Substitutions in a minibinder for a Campylobacter fetus substrate binding protein

The surface this binder covers is a patchwork of helices, loops and short stretches of strand, with both hydrophobic and charged side chains. It belongs to the tripartite tricarboxylate transporter substrate binding protein of Campylobacter fetus. All structures and binding changes here are computed, and none is confirmed by measurement.

Target sequence: MKKSVKLAFSVAILLSLTNSLQAFEPKKPTCLAPAKPGGGFDLTCKIAANSFAATHLLNKPMIVNFMPGGVGAVAYNHVIGQKPNDGDVIVAFSSGSALNIAQGKFGKYNENAVRWLDGKFKELPTAKEQGYDVVWSTWRGYYMGPKVSDTQYDFWVEKFKKLSQTDEFKKERDLRGLQPFTMVGSEFDHFVKSEVAKFKSMAREAGLVK

Starting 72-residue minibinder: SSPAAERSYFRLLALMFRRMIRELEERYGPRGRFPGLDPRHPGDRRAIREFLDDFEMSPEQKRRLFDYLERQ

This is the structural model for those sequences.
């Protein structure tokens, strides 16, 4: 009797595990650029779309869509409110948008309202050119809606990790002046939240936030 | 926006650069002005201008910001 109960329990566990291994593939991978065409958010989306196309890391070509307003605030509120679980959509983001979050310009939402996915850094090597072993950077990146599943999120994290190791991305990186360094997943999430916290402290000191 | 709002925003950006300098001083020792973040150095000005591309600033606002930073 006890052996039969252990066998039934083991079979249930195995069936549960096989269900959780179902692969996710984006059916219509989309980068949402929160600007008009031709600007920096468009470029940020095109870096991803062109690099994924060149590497064949996605099964479908990435589409770039546009939603201007508020240096990303309109798109942020739209994704959280209307498409919070859309696993096909990544959204371009910038350090300028992060400063505006810190100033309270994104409505009721803050940096904890989304899933931070991938960050790219642009070198500012002028200290190194002056003989100091220091390079500082500006940064841009992508986020996903707050309710995308861990399976969907992990798919994109893994794809961005693989992308960053390719010769095709290295060419795009060098063309755009990006560092060979990227942050993905929880590392980028921590980085963004740390940056916004610094900006909030500065904004309060400057009298821009109550 | 108003001239008062612009001055507050410029003060925010100046504080951001001072914080960056303090963080570098913690890593590499105190210097007062850190190479790479000096608005009076031509190469540093180009880097700062490029950094500011991530912010909503007109070319005229960028010029006024540099005038502000140089007086600091």
């Amino acid at each position: 009797m006890k052996k039969s109960v252990k066998l039934a329990f083991s079979v249930a566990i195995l069936l549960s595990l096989t269900n959780s291994l179902q692969a996710f593939e984006p059916k219509k991978p989309t980068c949402l650029a929160p600007a008009k065409p031709g600007g920096g958010f468009d470029l940020t989306c095109k870096i991803a779309a062109n690099s994924f196309a060149a590497t064949h890391l996605l099964n479908k070509p990435m589409i770039v869509n546009f939603m201007p307003g508020g240096v990303g605030a309109v798109a942020y509120n739209h994704v959280i409110g209307q498409k919070p679980n859309d696993g096909d959509v990544i959204v371009a983001f910038s350090s300028g948008s992060a400063l505006n979050i810190a100033q309270g310009k994104f409505g009721k939402y803050n940096e904890n309202a989304v899933r931070w996915l991938d960050g790219k850094f642009k070198e500012l090597p002028t200290a190194k050119e002056q003989g100091y072993d220091v390079v500082w950077s500006t940064w841009r990146g992508y986020y996903m809606g707050p309710k995308v599943s861990d399976t969907q999120y992990d798919f994109w994290v893994e794809k961005f990790k693989k992308l960053s190791q390719t010769d095709e991305f290295k060419k795009e990186r060098d063309l755009r002046g990006l560092q060979p360094f990227t942050m993905v997943g929880s590392e980028f999430d921590h980085f963004v939240k740390s940056e916004v916290a610094k900006f909030k402290s500065m904004a309060r000191e400057a009298g821009l936030v109550k | 926006s108003s001239p008062a709002a612009e001055r507050s925003y410029f003060r925010l950006l100046a504080l951001m650069f001072r914080r960056m300098i303090r963080e570098l001083e913690e890593r590499y020792g105190p210097r007062g002005r850190f190479p790479g973040l000096d608005p009076r150095h031509p190469g540093d000005r180009r880097a700062i201008r490029e950094f500011l591309d991530d912010f909503e600033m007109s070319p005229e606002q960028k010029r006024r910001l540099f005038d502000y930073l140089e007086r600091q």

Each variant is compared with the parent sequence, the best design so far. Residues belong to the binder unless marked as the target's.

1. Is the variant with R to H at position 19, D to L at 44 and F to N at 51 a weaker or stronger partner? Result: Neither, by prediction. The binder shifts, and H19 in helix 1 hydrogen-bonds to target E195. In helix 2, L44 trades hydrogen bonds for contact with target W136, which N51 gives up. Gains and losses may cancel.

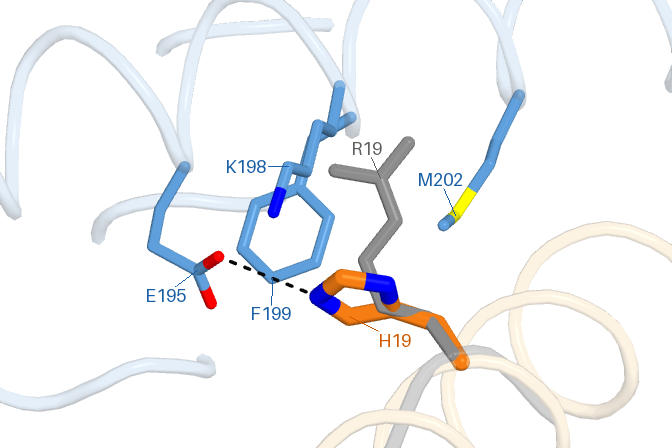
R to H at position 19 near target E195, K198 and M202, with the old binder overlaid on the new pose (old side chain gray, new orange, target blue). Only one of the repeated predictions is pictured each time, with dashes for its possible hydrogen bonds; the description keeps to bonds found in a majority of the models.

2. Does binding get worse or better with H to E at position 41, D to N at 44 and F to Y at 55? Result: Worse, the prediction says. No reliable bound structure emerges. The parent's F55 rests against target G96 and L99, where a hydroxyl may be costly to bury, but the substitutions near target Q130 could also matter.

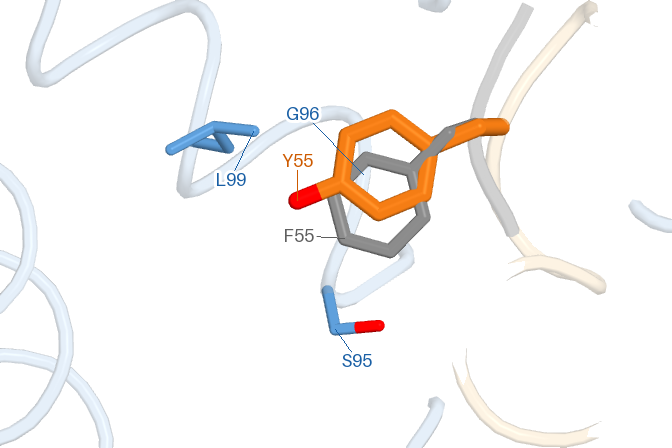
F to Y at position 55, overlaid on the parent's pose, near target S95, G96 and L99.

3. Is L to F at position 37, with D to Q at 44, bad news for binding? Result: No, the predicted news is neutral. Loop residue F37 only grazes target W136, while Q44, I21 and A47 settle against it. That packing may offset lost hydrogen bonds, including those from D44 to target T126 and Q130.

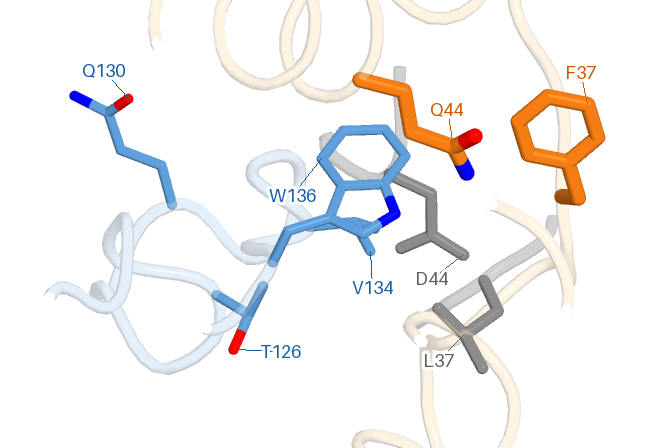
D to Q at position 44 and L to F at 37, with target T126, Q130 and W136.

4. Would S to F at position 8, Y to F at 28 and F to M at 34 make a stronger or weaker candidate? Result: Weaker, as modelled. The binder cannot be placed with confidence. F8 may crowd the spot where serine meets target L208, and F28 lacks the hydroxyl that presumably bonds to the backbone of target D133.

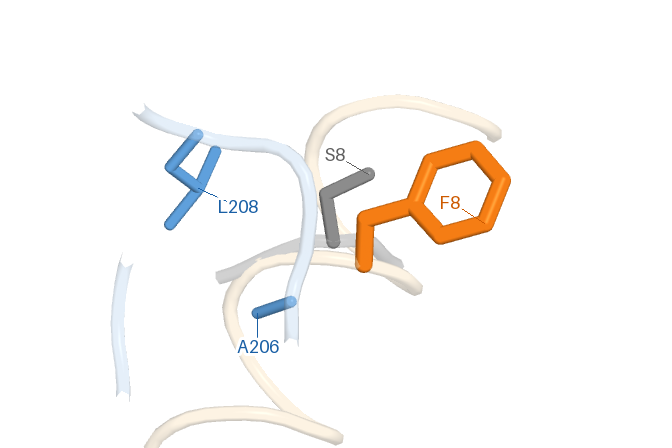
S to F at position 8, overlaid on the parent's pose, beside target A206 and L208.

5. Is the variant with S to W at position 8, F to I at 17 and H to R at 41 a weaker or stronger partner? Result: Weaker, by prediction. Its placement is uncertain, so contacts cannot explain the loss. A large ring near target L208 is again a suspect, though F17 and H41 also border the target.

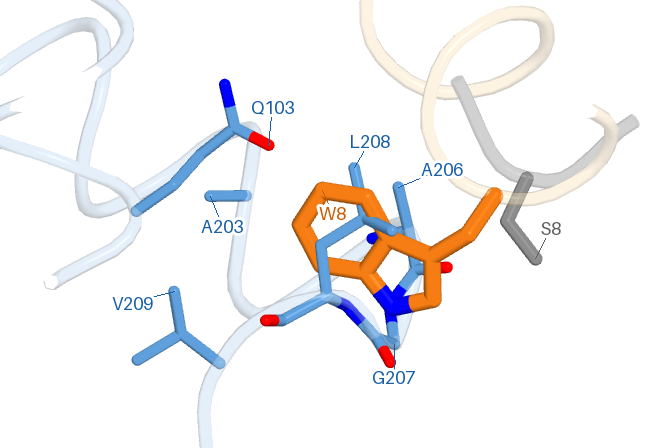
S to W at position 8, overlaid on the parent's pose, near target Q103, G207 and L208.

6. Does binding get worse or better with M to Q at position 16 and E to L at 23? Result: Worse is the computed answer, with no dependable pose. In the parent, E23 has no lasting contact, whereas M16 lies against target F199 and M202. A polar amide probably suits that hydrophobic patch poorly.

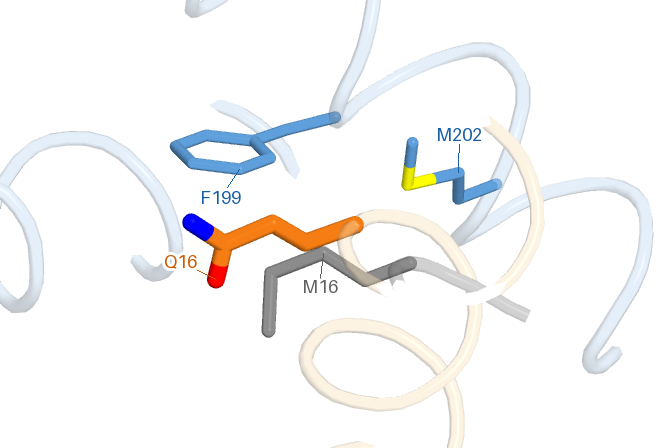
M to Q at position 16, overlaid on the parent's pose, with target F199 and M202.

7. Are S to K at position 8, M to V at 16 and D to Q at 44 bad news for binding? Result: No, good news: predicted binding rises greatly. K8 adds target G207 to its contact with target L208. V16 keeps target F199 and exchanges target M202 for L99, suggesting a snug fit for a compact hydrophobic group. Q44 meets target W136, and R19 gains a salt bridge to target E195. Credit cannot be assigned singly, although Q44 also appears in neutral variant 3. This becomes the parent sequence.

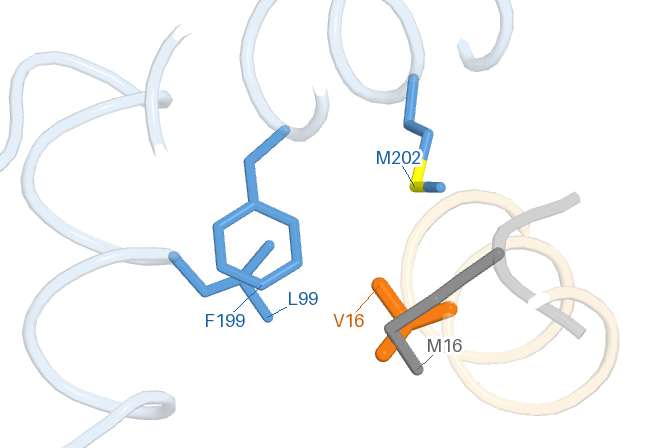
M to V at position 16, with target L99, F199 and M202.

8. Would Y to E at position 9, H to Q at 41 and D to W at 54 make a stronger or weaker candidate? Result: Far weaker, as modelled. W54 touches a broad area but forfeits aspartate's salt bridge to target R140. E9 pairs with target K105 instead of covering target Q103 and L208, and the binder shifts. The new contacts apparently cannot replace the old.

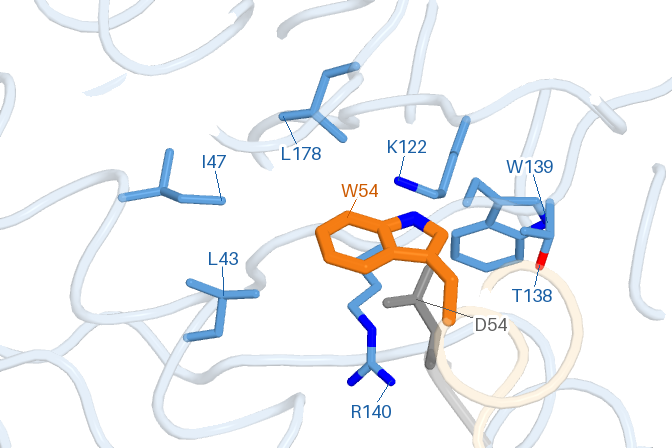
D to W at position 54 near target K122, W139 and R140, with the old binder overlaid on the new pose.

9. Is the variant with V to F at position 16, H to N at 41 and Q to F at 44 a weaker or stronger partner? Result: Weaker, by prediction. F16 retains target L99 and F199 and reaches target T138, while F44 leaves target W136. Excess bulk at 16 or lost packing at 44 could be responsible.

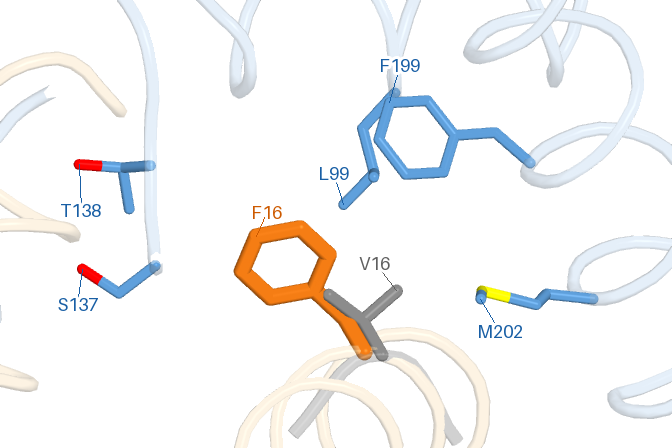
V to F at position 16, with target L99, T138 and F199.

10. Does binding get worse or better with Y to L at position 28, H to N at 41 and G to R at 43? Result: Neither is expected. L28 loses target V134, which L24 picks up, N41 leaves target Q130, and R43 merely brushes it. These positions seem peripheral, and the parent sequence stays.

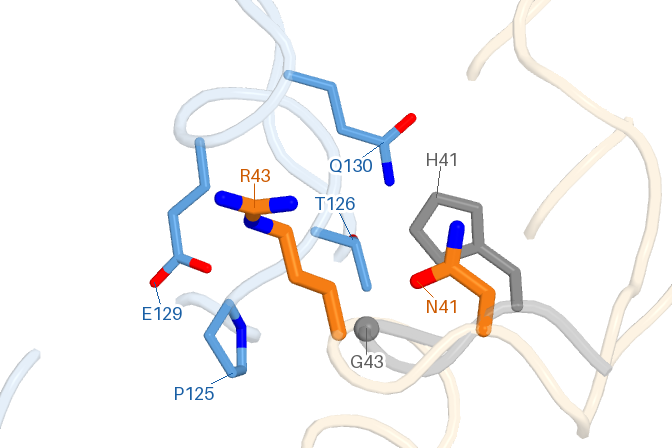
G to R at position 43 and H to N at 41, near target T126, E129 and Q130.

11. Are Y to W at position 9, V to R at 16 and L to H at 37 bad news for binding? Result: Yes, predicted binding suffers badly. R16 hydrogen-bonds to the backbone of target S137 but brings a charge beside target F199 and M202, probably at a cost in shed water. W9 also loosens contact with target Q103 and L208.

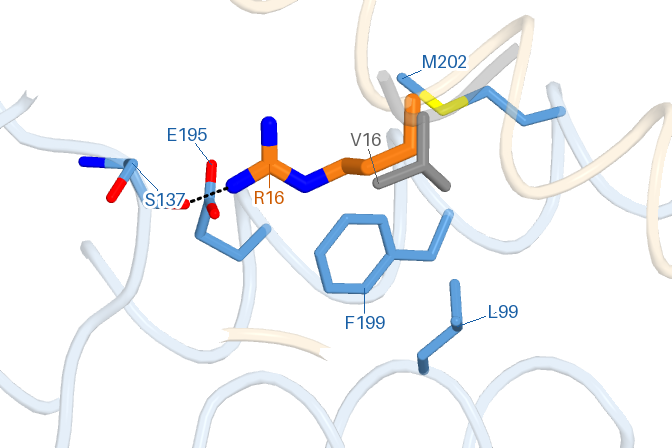
V to R at position 16, with target S137, F199 and M202.

12. Would R to S at position 27 and Y to N at 28 make a stronger or weaker candidate? Result: Neither; it is modelled as about equivalent. S27 gives up only marginal contacts, and N28 still meets target V134. This end of helix 1 appears to tolerate smaller side chains.

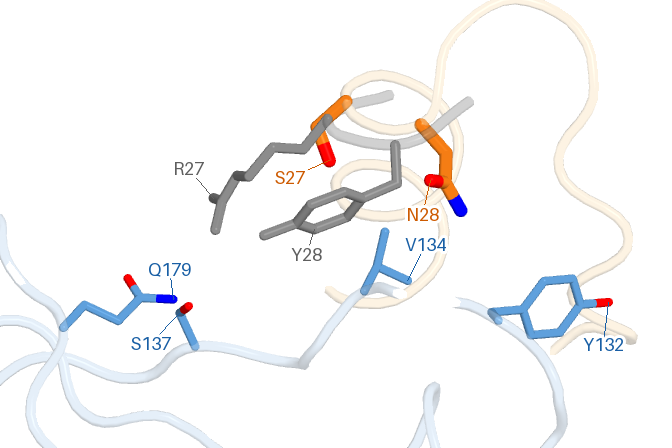
Y to N at position 28 and R to S at 27, near target V134, S137 and Q179.

13. Is the variant with Y to A at position 9, L to H at 13 and V to L at 16 a weaker or stronger partner? Result: Far weaker, by prediction, with no trustworthy pose. In the parent, these residues face target L99, Q103, F199 and L208. Removing a ring, adding polarity and lengthening position 16 could each disturb that fit.

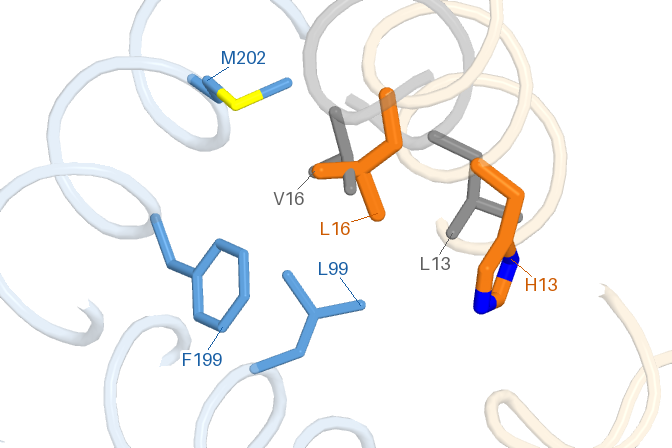
V to L at position 16 and L to H at 13, overlaid on the parent's pose, near target L99 and F199.

14. Does binding get worse or better with K to Y at position 8 and Y to F at 28? Result: Far worse, the prediction says. Y8 keeps target L208 but loses target G207, while F28 stays against target V134. Since position 28 tolerates leucine and asparagine, the ring at 8 is the likelier cause.

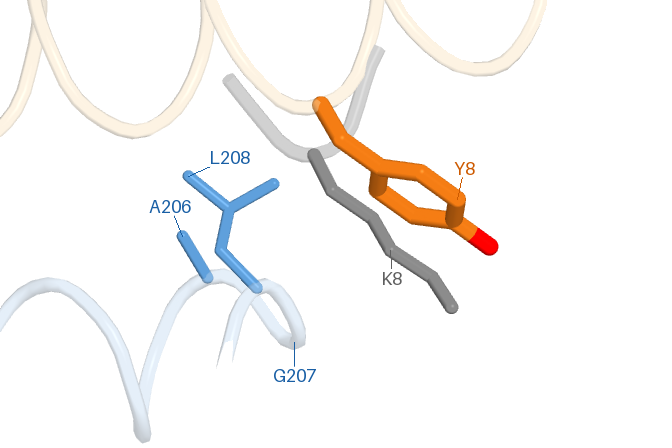
K to Y at position 8, with target A206, G207 and L208.

15. Is I to A at position 21, with F to L at 55, bad news for binding? Result: No, good news: predicted binding rises. A21 releases target W136, and L55 keeps target G96 while F51 takes up contact with target L99. Smaller side chains may let the helices settle, though neither is tested alone. Both join the parent sequence.

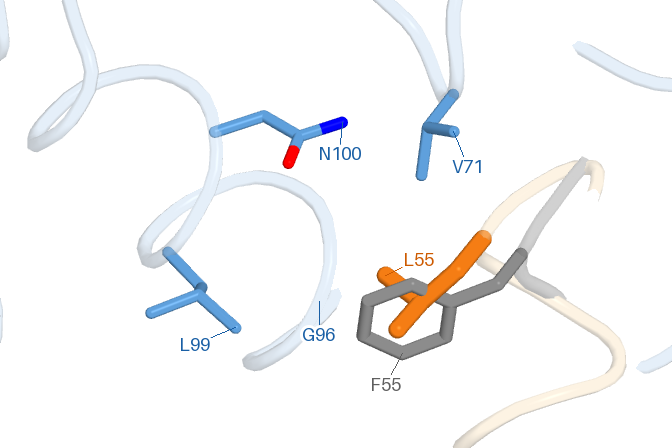
F to L at position 55, with target V71, G96 and L99.

16. Would M to E at position 20, L to A at 24 and K to V at 62 make a stronger or weaker candidate? Result: Stronger, as modelled. E20 still lies against target W136 and adds a salt bridge to target K122, which E50 relinquishes. A24 keeps only target V135, and the binder shifts, bringing A21 onto target W136. Charge pairing and reduced bulk may cooperate; V62, in helix 3, has no stable target contact. All three join the parent sequence.

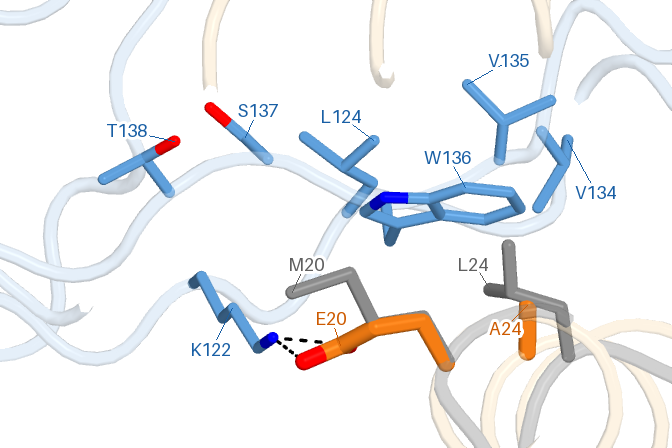
M to E at position 20 and L to A at 24, with target K122, V135 and W136.

17. Is the variant with A to I at position 21, R to L at 33 and P to I at 35 a weaker or stronger partner? Result: Far weaker, by prediction. I35 gains target Y132, but the binder moves, separating E20 from target K122 and Q44 from target W136. Added bulk at 21 or a loop deprived of proline may drive the movement.

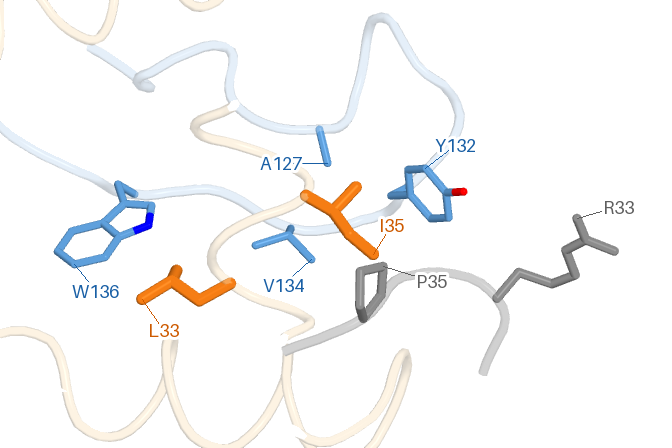
P to I at position 35 and R to L at 33 near target Y132 and V134, with the old binder overlaid on the new pose.

18. Does binding get worse or better with F to Y at position 34, H to V at 41 and E to T at 50? Result: Worse is the computed answer. Y34 moves from target Y132 and V135 to V134, and the shorter T50 loses the hydrogen bond to target S137. The accompanying shift parts E20 from target K122, which probably contributes.

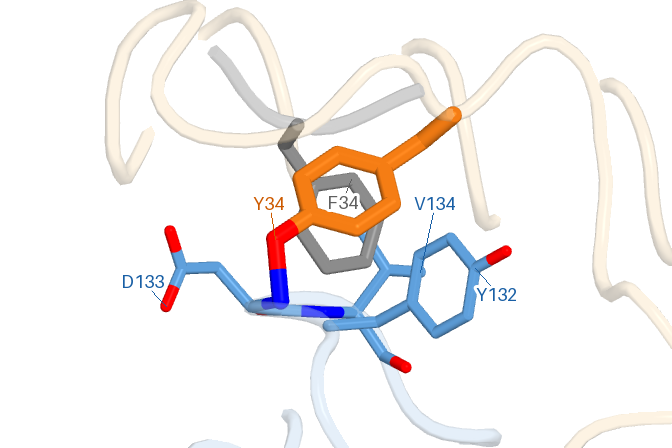
F to Y at position 34 near target Y132, D133 and V134, with the old binder overlaid on the new pose.

The best design is variant 16, predicted to bind far better than the start: SSPAAERKYFRLLALVFRREAREAEERYGPRGRFPGLDPRHPGQRRAIREFLDDLEMSPEQVRRLFDYLERQ

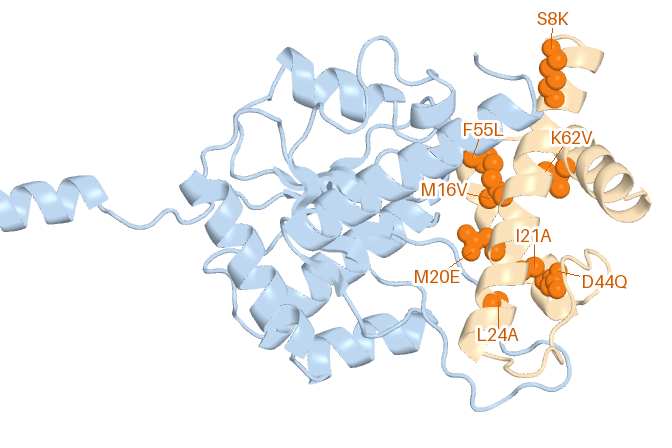
The final complex, with the target pale blue, the binder pale orange and side chains that differ from the start as orange spheres.

The predictions favor a closely fitted hydrophobic face on helix 1: Y9, L12, L15 and a compact V16 against target L99, F199, M202 and L208, with a flexible lysine at position 8. They also favor alanines at 21 and 24 beside target V135 and W136, and F51 with L55 around target G96. Around this packing, they favor complementary charges: E20 with target K122, D54 with target R140 and, less critically, R19 with target E195.

Because substitutions come in groups, each preference is an inference. With that limit, the predictions disfavor aromatic rings at 8, replacement of Y9, polar or larger residues at 16, tryptophan at 54, and substitutions that pull E20 away from target K122.